Scientist: Which surface of the target, an ArsR family transcriptional regulator from Thermococcus peptonophilus, does this nanobody cover?

Colleague: It covers a helical patch and the neighbouring strands and loops. All structures and binding outcomes here are computed, and none has been measured.

Scientist: The target sequence is: MCNERQCKPPENAPPKWLRLRNFVRALRFQTRWLIIECIGEDSRSTNEIYDCLTKKGEQLTKSGLYYHLSELKNAGIIEVAGYIEDGAGAPEKLWKLKTKKIVINLVGEE

The starting nanobody, numbered sequentially rather than by an antibody scheme, is: DVQLVESGGGLVQPGGSLRLSCAASGDISSINRMGWYRQAPGKQRELVATIYKDGRRAYADSVKGRFTISRDNAKNTVYLQMNSLRPEDTAVYYCNAAALGDGAIYVDYWGQGTLVTVSS

The predicted pose of the binder on its target:
């Protein structure tokens, strides 16, 4: 989404079509929809999301979950809300939805 | 069921401090974490800080270094010490508890909210 820091579209490319394509590519896996459900309107750690998916019957590795989370983040659907401090290695992330809805007007006035 | 009661909100000048408290009661053995969210008018509710059952703590980047979450297990109470307050911290602060429930992944419980206003 391009908002107040409005990126200018390329002169001969439709930005809404590119944004739609990126969202469709990110959201065509059922596992990613389940991740969105697990996050909901809260901020949830990677482990909390993993536990949620397991209770929903998903057979996913932690590395598979990291990949899906990375893809959702790169698409602008989720973002990091904070970090769990304290622990060996990289801090565990807390994830939140960046947006609750995607709106693309197919036709319309400006 | 879990009940959460917040206290400690109020009006404070920029640079000031407040301490919020949230007492939990009811079926508290199932609680995995407790913490604080905040919501300013017209904005999405956002994480502020949370503390897990094992004592690990997490903070939003916007409050790290200024806010400290802590817990008194004997009283089933979490505290949010808010220092160096800014006008941007003005919001209703909600206590939250997440419990691992049957058939559901997590059940969230929310307090009624306490208003914090940072204004000169």
């Amino acid at each position: 989404m391009c908002n107040e820091r409005q990126c200018k579209p390329p002169e001969n490319a439709p930005p809404k079509w590119l944004r739609l394509r990126n969202f469709v590519r990110a959201l065509r896996f059922q596992t990613r929809w389940l991740i969105i459900e697990c996050i909901g309107e809260d901020s949830r750690s990677t482990n909390e999301i993993y536990d949620c998916l397991t209770k929903k019957g998903e057979q996913l590795t932690k590395s598979g979950l990291y990949y899906h989370l990375s893809e959702l983040k790169n698409a602008g659907i989720i973002e990091v809300a904070g970090y769990i401090e304290d622990g060996a290695g990289a801090p565990e992330k807390l994830w939140k939805l960046k947006t609750k809805k995607i709106v693309i007007n197919l036709v319309g006035e400006e | 069921d879990v009940q959460l009661v917040e206290s400690g909100g109020g009006l404070v000048q920029p640079g000031g401090s407040l301490r919020l408290s949230c007492a939990a009661s009811g079926d508290i053995s199932s609680i995995n974490r407790m913490g604080w969210y905040r919501q300013a008018p017209g904005k999405q509710r956002e994480l502020v800080a949370t503390i897990y059952k094992d004592g690990r703590r997490a903070y939003a980047d916007s409050v790290k270094g200024r806010f400290t979450i802590s817990r008194d297990n004997a009283k089933n109470t979490v505290y949010l010490q808010m220092n160096s307050l800014r006008p941007e911290d003005t919001a209703v602060y909600y206590c939250n508890a997440a419990a691992l429930g049957d058939g559901a992944i997590y059940v969230d419980y929310w307090g009624q909210g306490t208003l914090v206003t940072v204004s000169s």

Does A104G, in CDR3, make it a worse binder?

Colleague: No, it is predicted to bind better and becomes the best design so far. Alanine only grazes the target's Lys55, while glycine lightly touches Cys52, Lys55 and Lys56. Losing the methyl may let the loop settle against this helix.

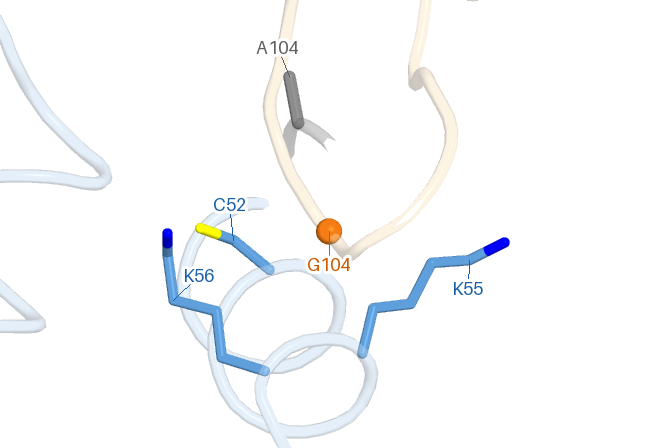
A104G beside target Cys52, Lys55 and Lys56, with the old binder laid onto the new pose, the old side chain gray, the new orange and target residues blue. Only one of the repeated predictions is pictured each time, with dashes for its possible hydrogen bonds; only those that persist from model to model count as bonds in the text.

Scientist: Does A99R, also in CDR3, enhance binding?

Colleague: Yes, in the prediction, so it is carried forward. Neither residue makes a lasting target contact. The binder's Arg57 gains a salt bridge and a backbone hydrogen bond to target Asp86, so any benefit seems indirect.

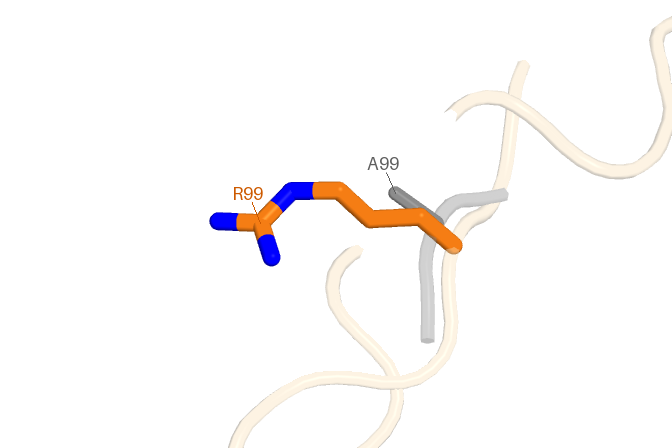
A99R, with no target residue close enough to draw.

Scientist: With Y59K in CDR2, is binding tightened or loosened?

Colleague: Seemingly neither in the model, so tyrosine stays. Both residues lie against target Glu85 and hydrogen-bond with Tyr83, backbone to backbone. Lysine adds a salt bridge to Glu85, but the binder's Arg57 loses its backbone bond to Asp86, perhaps cancelling the gain.

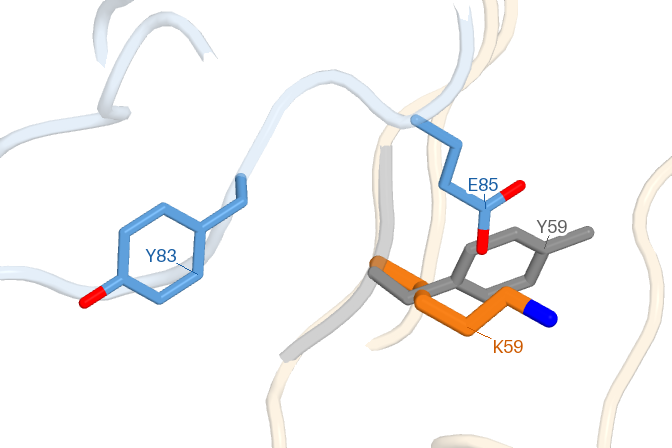
Y59K with target Tyr83 and Glu85.

Scientist: Is G104Q an improvement or a regression over the best design so far?

Colleague: A large predicted regression. Glutamine keeps none of glycine's light contacts with the helix. The binder's Leu100 also leaves target Asp51 and Cys52, and its Tyr52 loses a hydrogen bond to Glu48. The longer side chain probably displaces the loop.

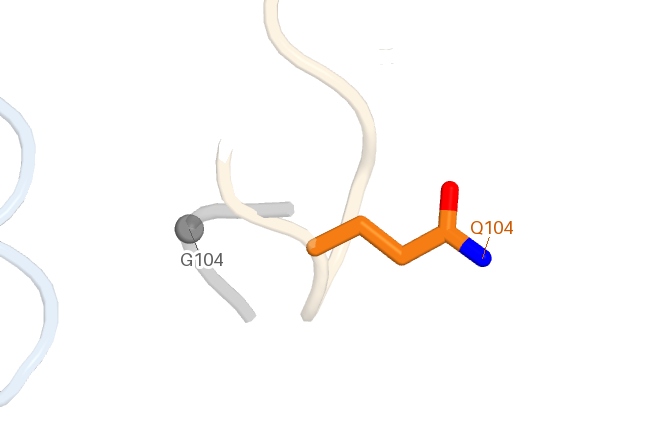
G104Q, with the old binder laid onto the new pose and no target residue close enough to draw.

Scientist: Does Y106R, in CDR3, improve binding?

Colleague: No, predicted binding is far worse. Tyrosine rests against target Arg44, Glu48 and Cys52 and hydrogen-bonds to the Glu48 backbone. Arginine keeps only Arg44, whose positive charge likely repels it. Despite new hydrogen bonds elsewhere, the binder's framework Arg45 also loses its salt bridge to target Asp42.

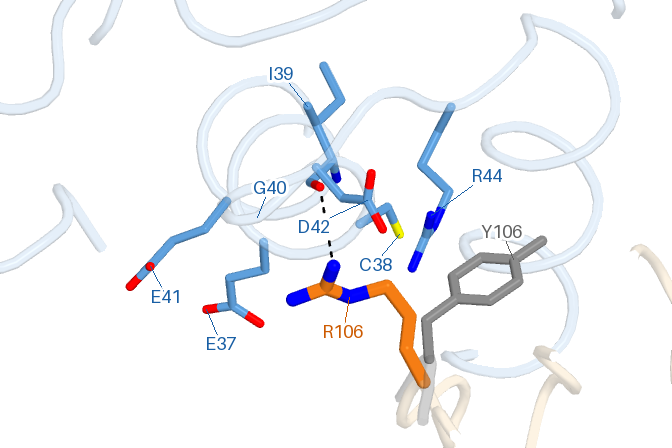
Y106R with nearby target residues, including Cys38, Asp42 and Arg44.

Scientist: Is the binder worse after A58G, in CDR2?

Colleague: No, it is expected to bind better, and this is now the best design so far. Alanine sits against target Ile84 and Leu94, whereas glycine just brushes them and Tyr83. The binder's Thr50 now reaches Leu94 and its Gly104 backbone bonds to Lys56, though Arg57 lets go of Asp86. Removing the methyl may allow a closer fit overall.

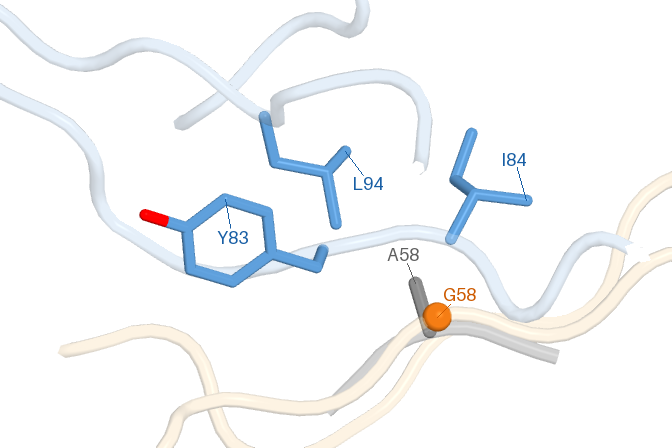
A58G with target Tyr83, Ile84 and Leu94.

Scientist: Does G58Q enhance binding?

Colleague: No, it sharply reduces predicted binding. This candidate cannot be placed reliably on the target, so its contacts are unknown. Plausibly, glutamine has no room where glycine skims the target's strands.

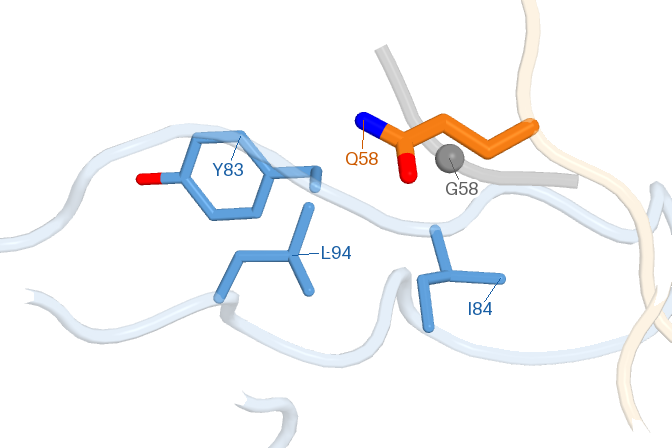
G58Q with target Tyr83, Ile84 and Leu94.

Scientist: Does G104R tighten or loosen binding?

Colleague: It loosens it, by the look of the model. Glycine's backbone bond to target Lys56 disappears, and arginine only grazes Cys52. A long, positive side chain seems ill suited beside the target's Lys55 and Lys56.

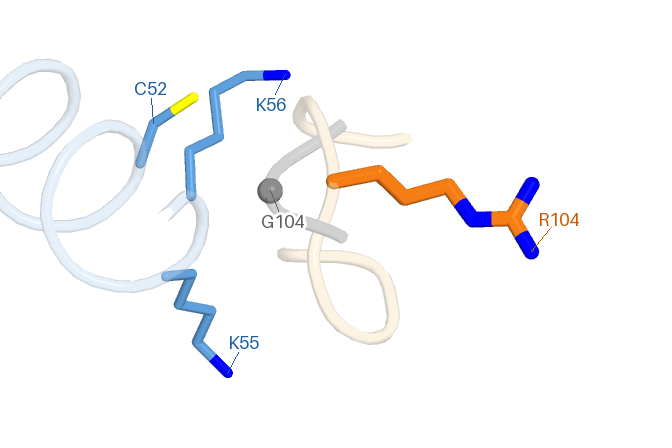
G104R with target Cys52, Lys55 and Lys56.

Scientist: Is G101T, in CDR3, an improvement or a regression?

Colleague: Neither; it is predicted to perform on par, so glycine stays. Both residues make only glancing contact with target Lys55. The binder's Asp102 gains a salt bridge to that lysine, with no evident benefit.

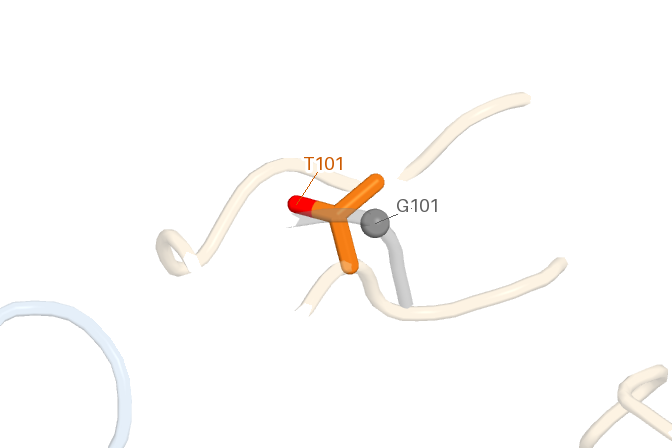
G101T, with no target residue close enough to draw.

Scientist: Does R33N, in CDR1, improve binding?

Colleague: No, it is roughly neutral in the prediction and is not kept. Arginine lies against target Glu48, forms a salt bridge with it and bonds to the Ser43 backbone, but sits near the like-charged Arg44. Asparagine hardly reaches Glu48, while the binder's Asn32 gains a hydrogen bond to it. That bond and reduced repulsion may offset the losses.

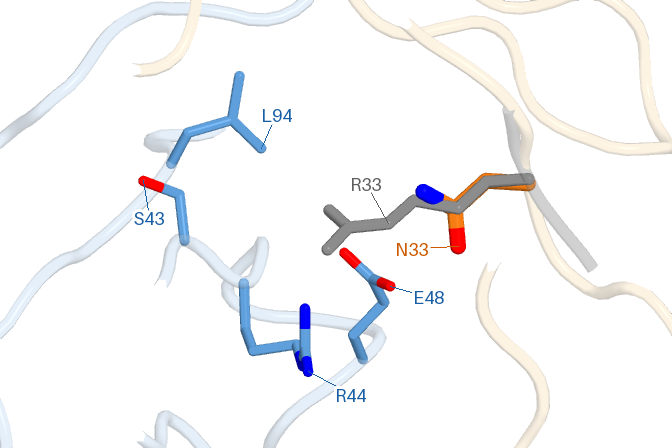
R33N with target Ser43, Arg44, Glu48 and Leu94.

Scientist: Is the binder worse after G104S?

Colleague: Yes, it is predicted to bind worse. Serine keeps the backbone bond to target Lys56, nestles against Lys55 and Lys56, and hydrogen-bonds to the Lys55 backbone. However, the binder's Leu100 loses target Asp51, so these additions may come at the expense of the loop's fit.

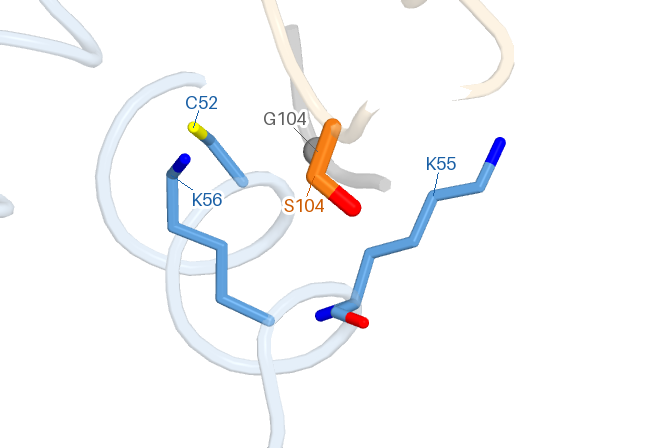
G104S with target Cys52, Lys55 and Lys56.

Scientist: Does V107I, in CDR3, enhance binding?

Colleague: No, modelled binding is essentially unaltered, so valine stays. Neither side chain touches the target consistently, and the extra carbon apparently has nothing to engage.

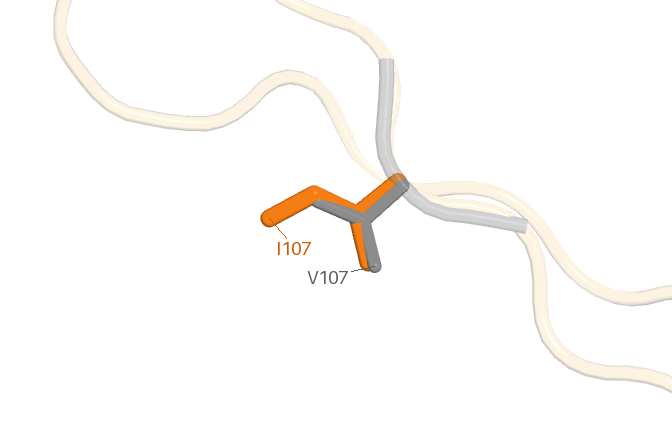
V107I, with no target residue close enough to draw.

Scientist: With G104A, is binding tightened or loosened?

Colleague: Seemingly neither, as computed, so glycine remains. Alanine keeps the backbone bond to target Lys56 and leans on Lys55 and Lys56. The binder's Gly101 and Asp102 also engage Lys55, and its Asn32 bonds to Glu48. Glycine's earlier advantage may therefore depend on the rest of the binder, which has since changed.

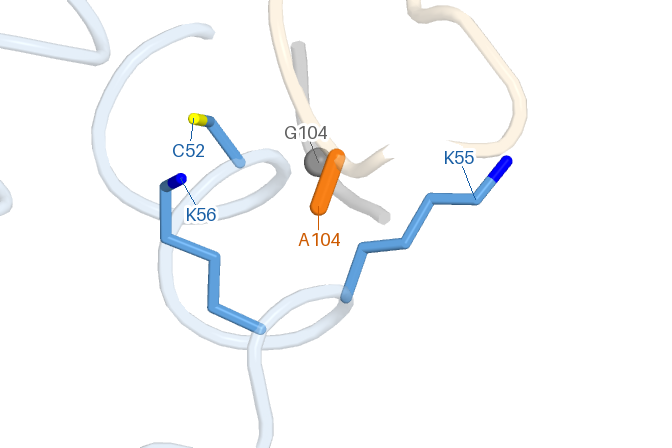
G104A with target Cys52, Lys55 and Lys56.

Scientist: Is Y106F an improvement or a regression?

Colleague: Neither; the prediction puts it level with the best design so far, which stands. Phenylalanine loses the hydrogen bond to the target's Glu48 backbone but still covers Arg44, Glu48 and Cys52, and adds Cys38. This suggests the ring matters more than the hydroxyl.

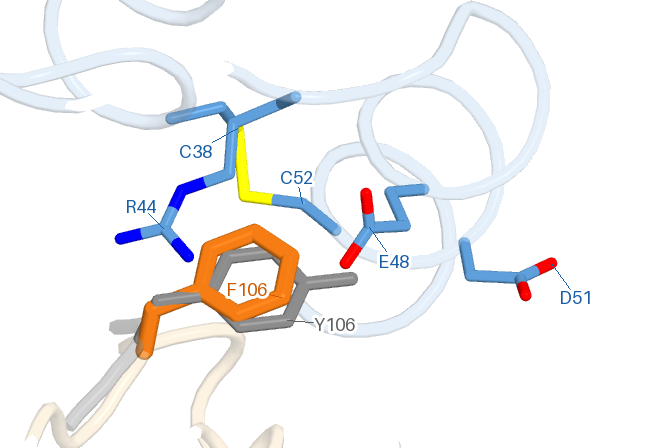
Y106F with target Cys38, Arg44, Glu48, Asp51 and Cys52.

Scientist: Does L100Y, in CDR3, improve binding?

Colleague: No, it makes predicted binding worse. Leucine fits against target Asp51, Cys52 and Lys55, and tyrosine retains only Lys55. The binder's Ile105 gains contacts, but its Gly104 and Tyr106 lose their hydrogen bonds and Thr50 leaves target Leu94. The bulky ring appears to shift the loop.

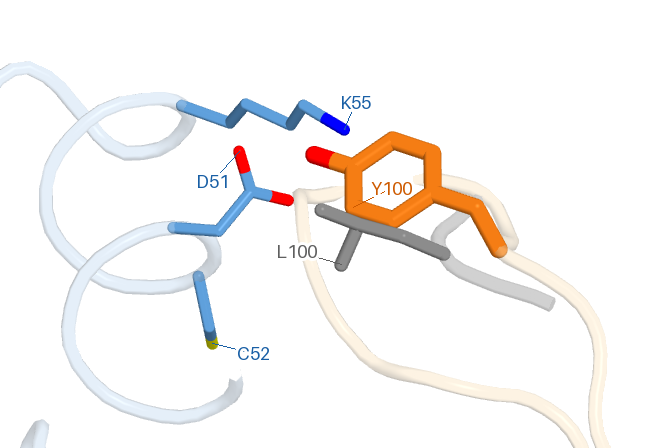
L100Y with target Asp51, Cys52 and Lys55.

Scientist: Is the binder worse after Y59F?

Colleague: No, it is expected to bind about the same, and tyrosine is retained. The backbone bond with target Tyr83 and the contact with Glu85 both persist. As with lysine here, the backbone pairing seems to matter more than the side chain.

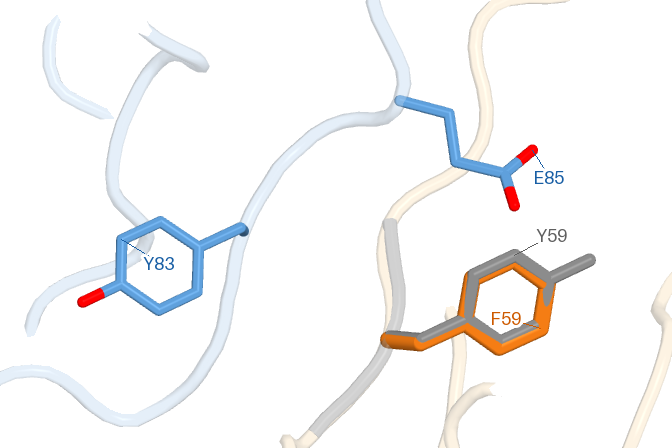
Y59F with target Tyr83 and Glu85.

Scientist: Does Y52L, in CDR2, enhance binding?

Colleague: No, it reduces binding in the model. Tyrosine spans target Glu48 in the helix and Ile84 in the strand, hydrogen-bonding to Glu48. Leucine, shorter and without a hydroxyl, keeps only Ile84. The lost link to the helix is the likely cost.

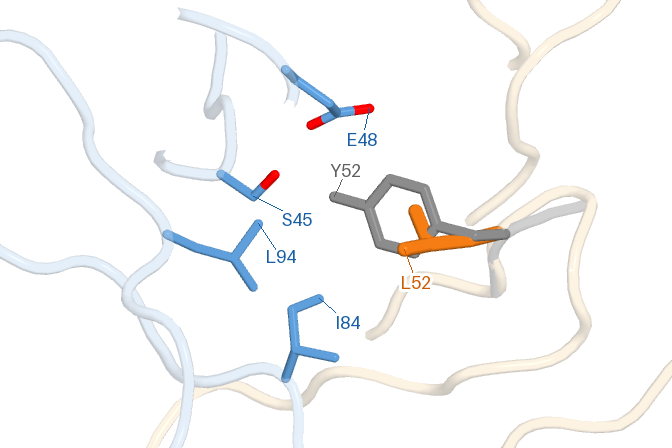
Y52L with target Ser45, Glu48, Ile84 and Leu94.

Scientist: Does R33I tighten or loosen binding?

Colleague: It loosens it greatly, by the look of the prediction. Isoleucine still touches target Glu48, but without the salt bridge or the bond to Ser43. Asparagine loses those too, so the trouble is more likely a branched, nonpolar group pressed against a charged residue.

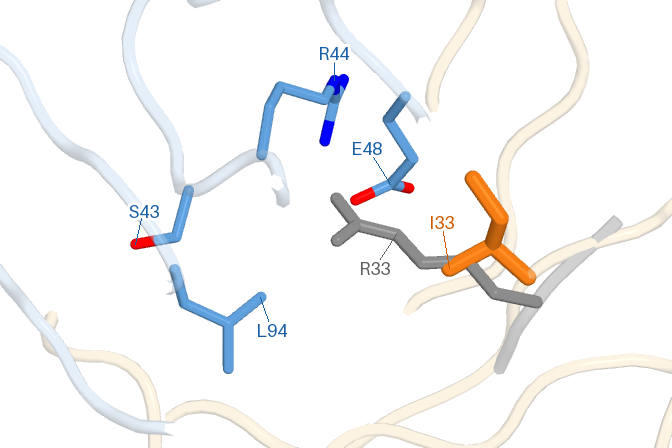
R33I with target Ser43, Arg44, Glu48 and Leu94.

Scientist: Is R33Q an improvement or a regression?

Colleague: Neither; it is predicted to be on par, so arginine stays. Glutamine gives up arginine's bonds and only skims target Glu48. Together with asparagine, it suggests that polarity is enough here, even without a charge.

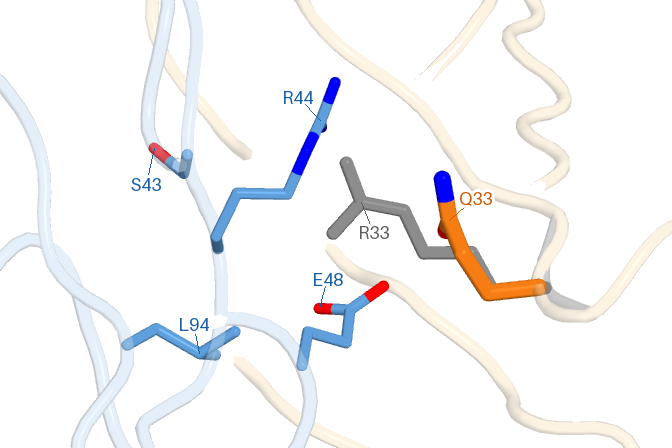
R33Q with target Ser43, Arg44, Glu48 and Leu94.

Scientist: Which design is best overall?

Colleague: The one carrying A104G, A99R and A58G. It is predicted to bind far better than the starting nanobody, with a confidently modelled interface.

Its sequence is: DVQLVESGGGLVQPGGSLRLSCAASGDISSINRMGWYRQAPGKQRELVATIYKDGRRGYADSVKGRFTISRDNAKNTVYLQMNSLRPEDTAVYYCNAARLGDGGIYVDYWGQGTLVTVSS

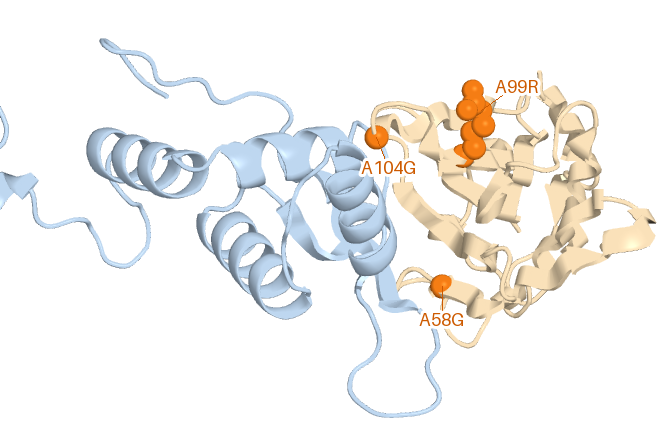
The final complex, with the target pale blue, the binder pale orange and side chains that differ from the start as orange spheres.

Scientist: What does this target want from a binder?

Colleague: On the helical side, the predictions favor an aromatic ring at binder position 106 over target Arg44, Glu48 and Cys52, leucine at 100 against Asp51, Cys52 and Lys55, and glycine or alanine at 104. They favor a polar residue at 33 near target Glu48, and tyrosine at 52 linking Glu48 to Ile84.

Along the strands, they favor glycine at binder position 58 and backbone pairing from 59, where the side chain can vary. Arginine at 99 is favored too, though it has no steady contact. The binder's framework Tyr37, Arg45, Leu47 and Trp110 also touch the target, but no candidate tests them.

The mutations to avoid, by these predictions, put glutamine at 58, serine, glutamine or arginine at 104, arginine at 106, tyrosine at 100, leucine at 52 or isoleucine at 33. An added salt bridge or hydrogen bond does not guarantee better predicted binding, and preserving the close fit of the loops appears to count for more.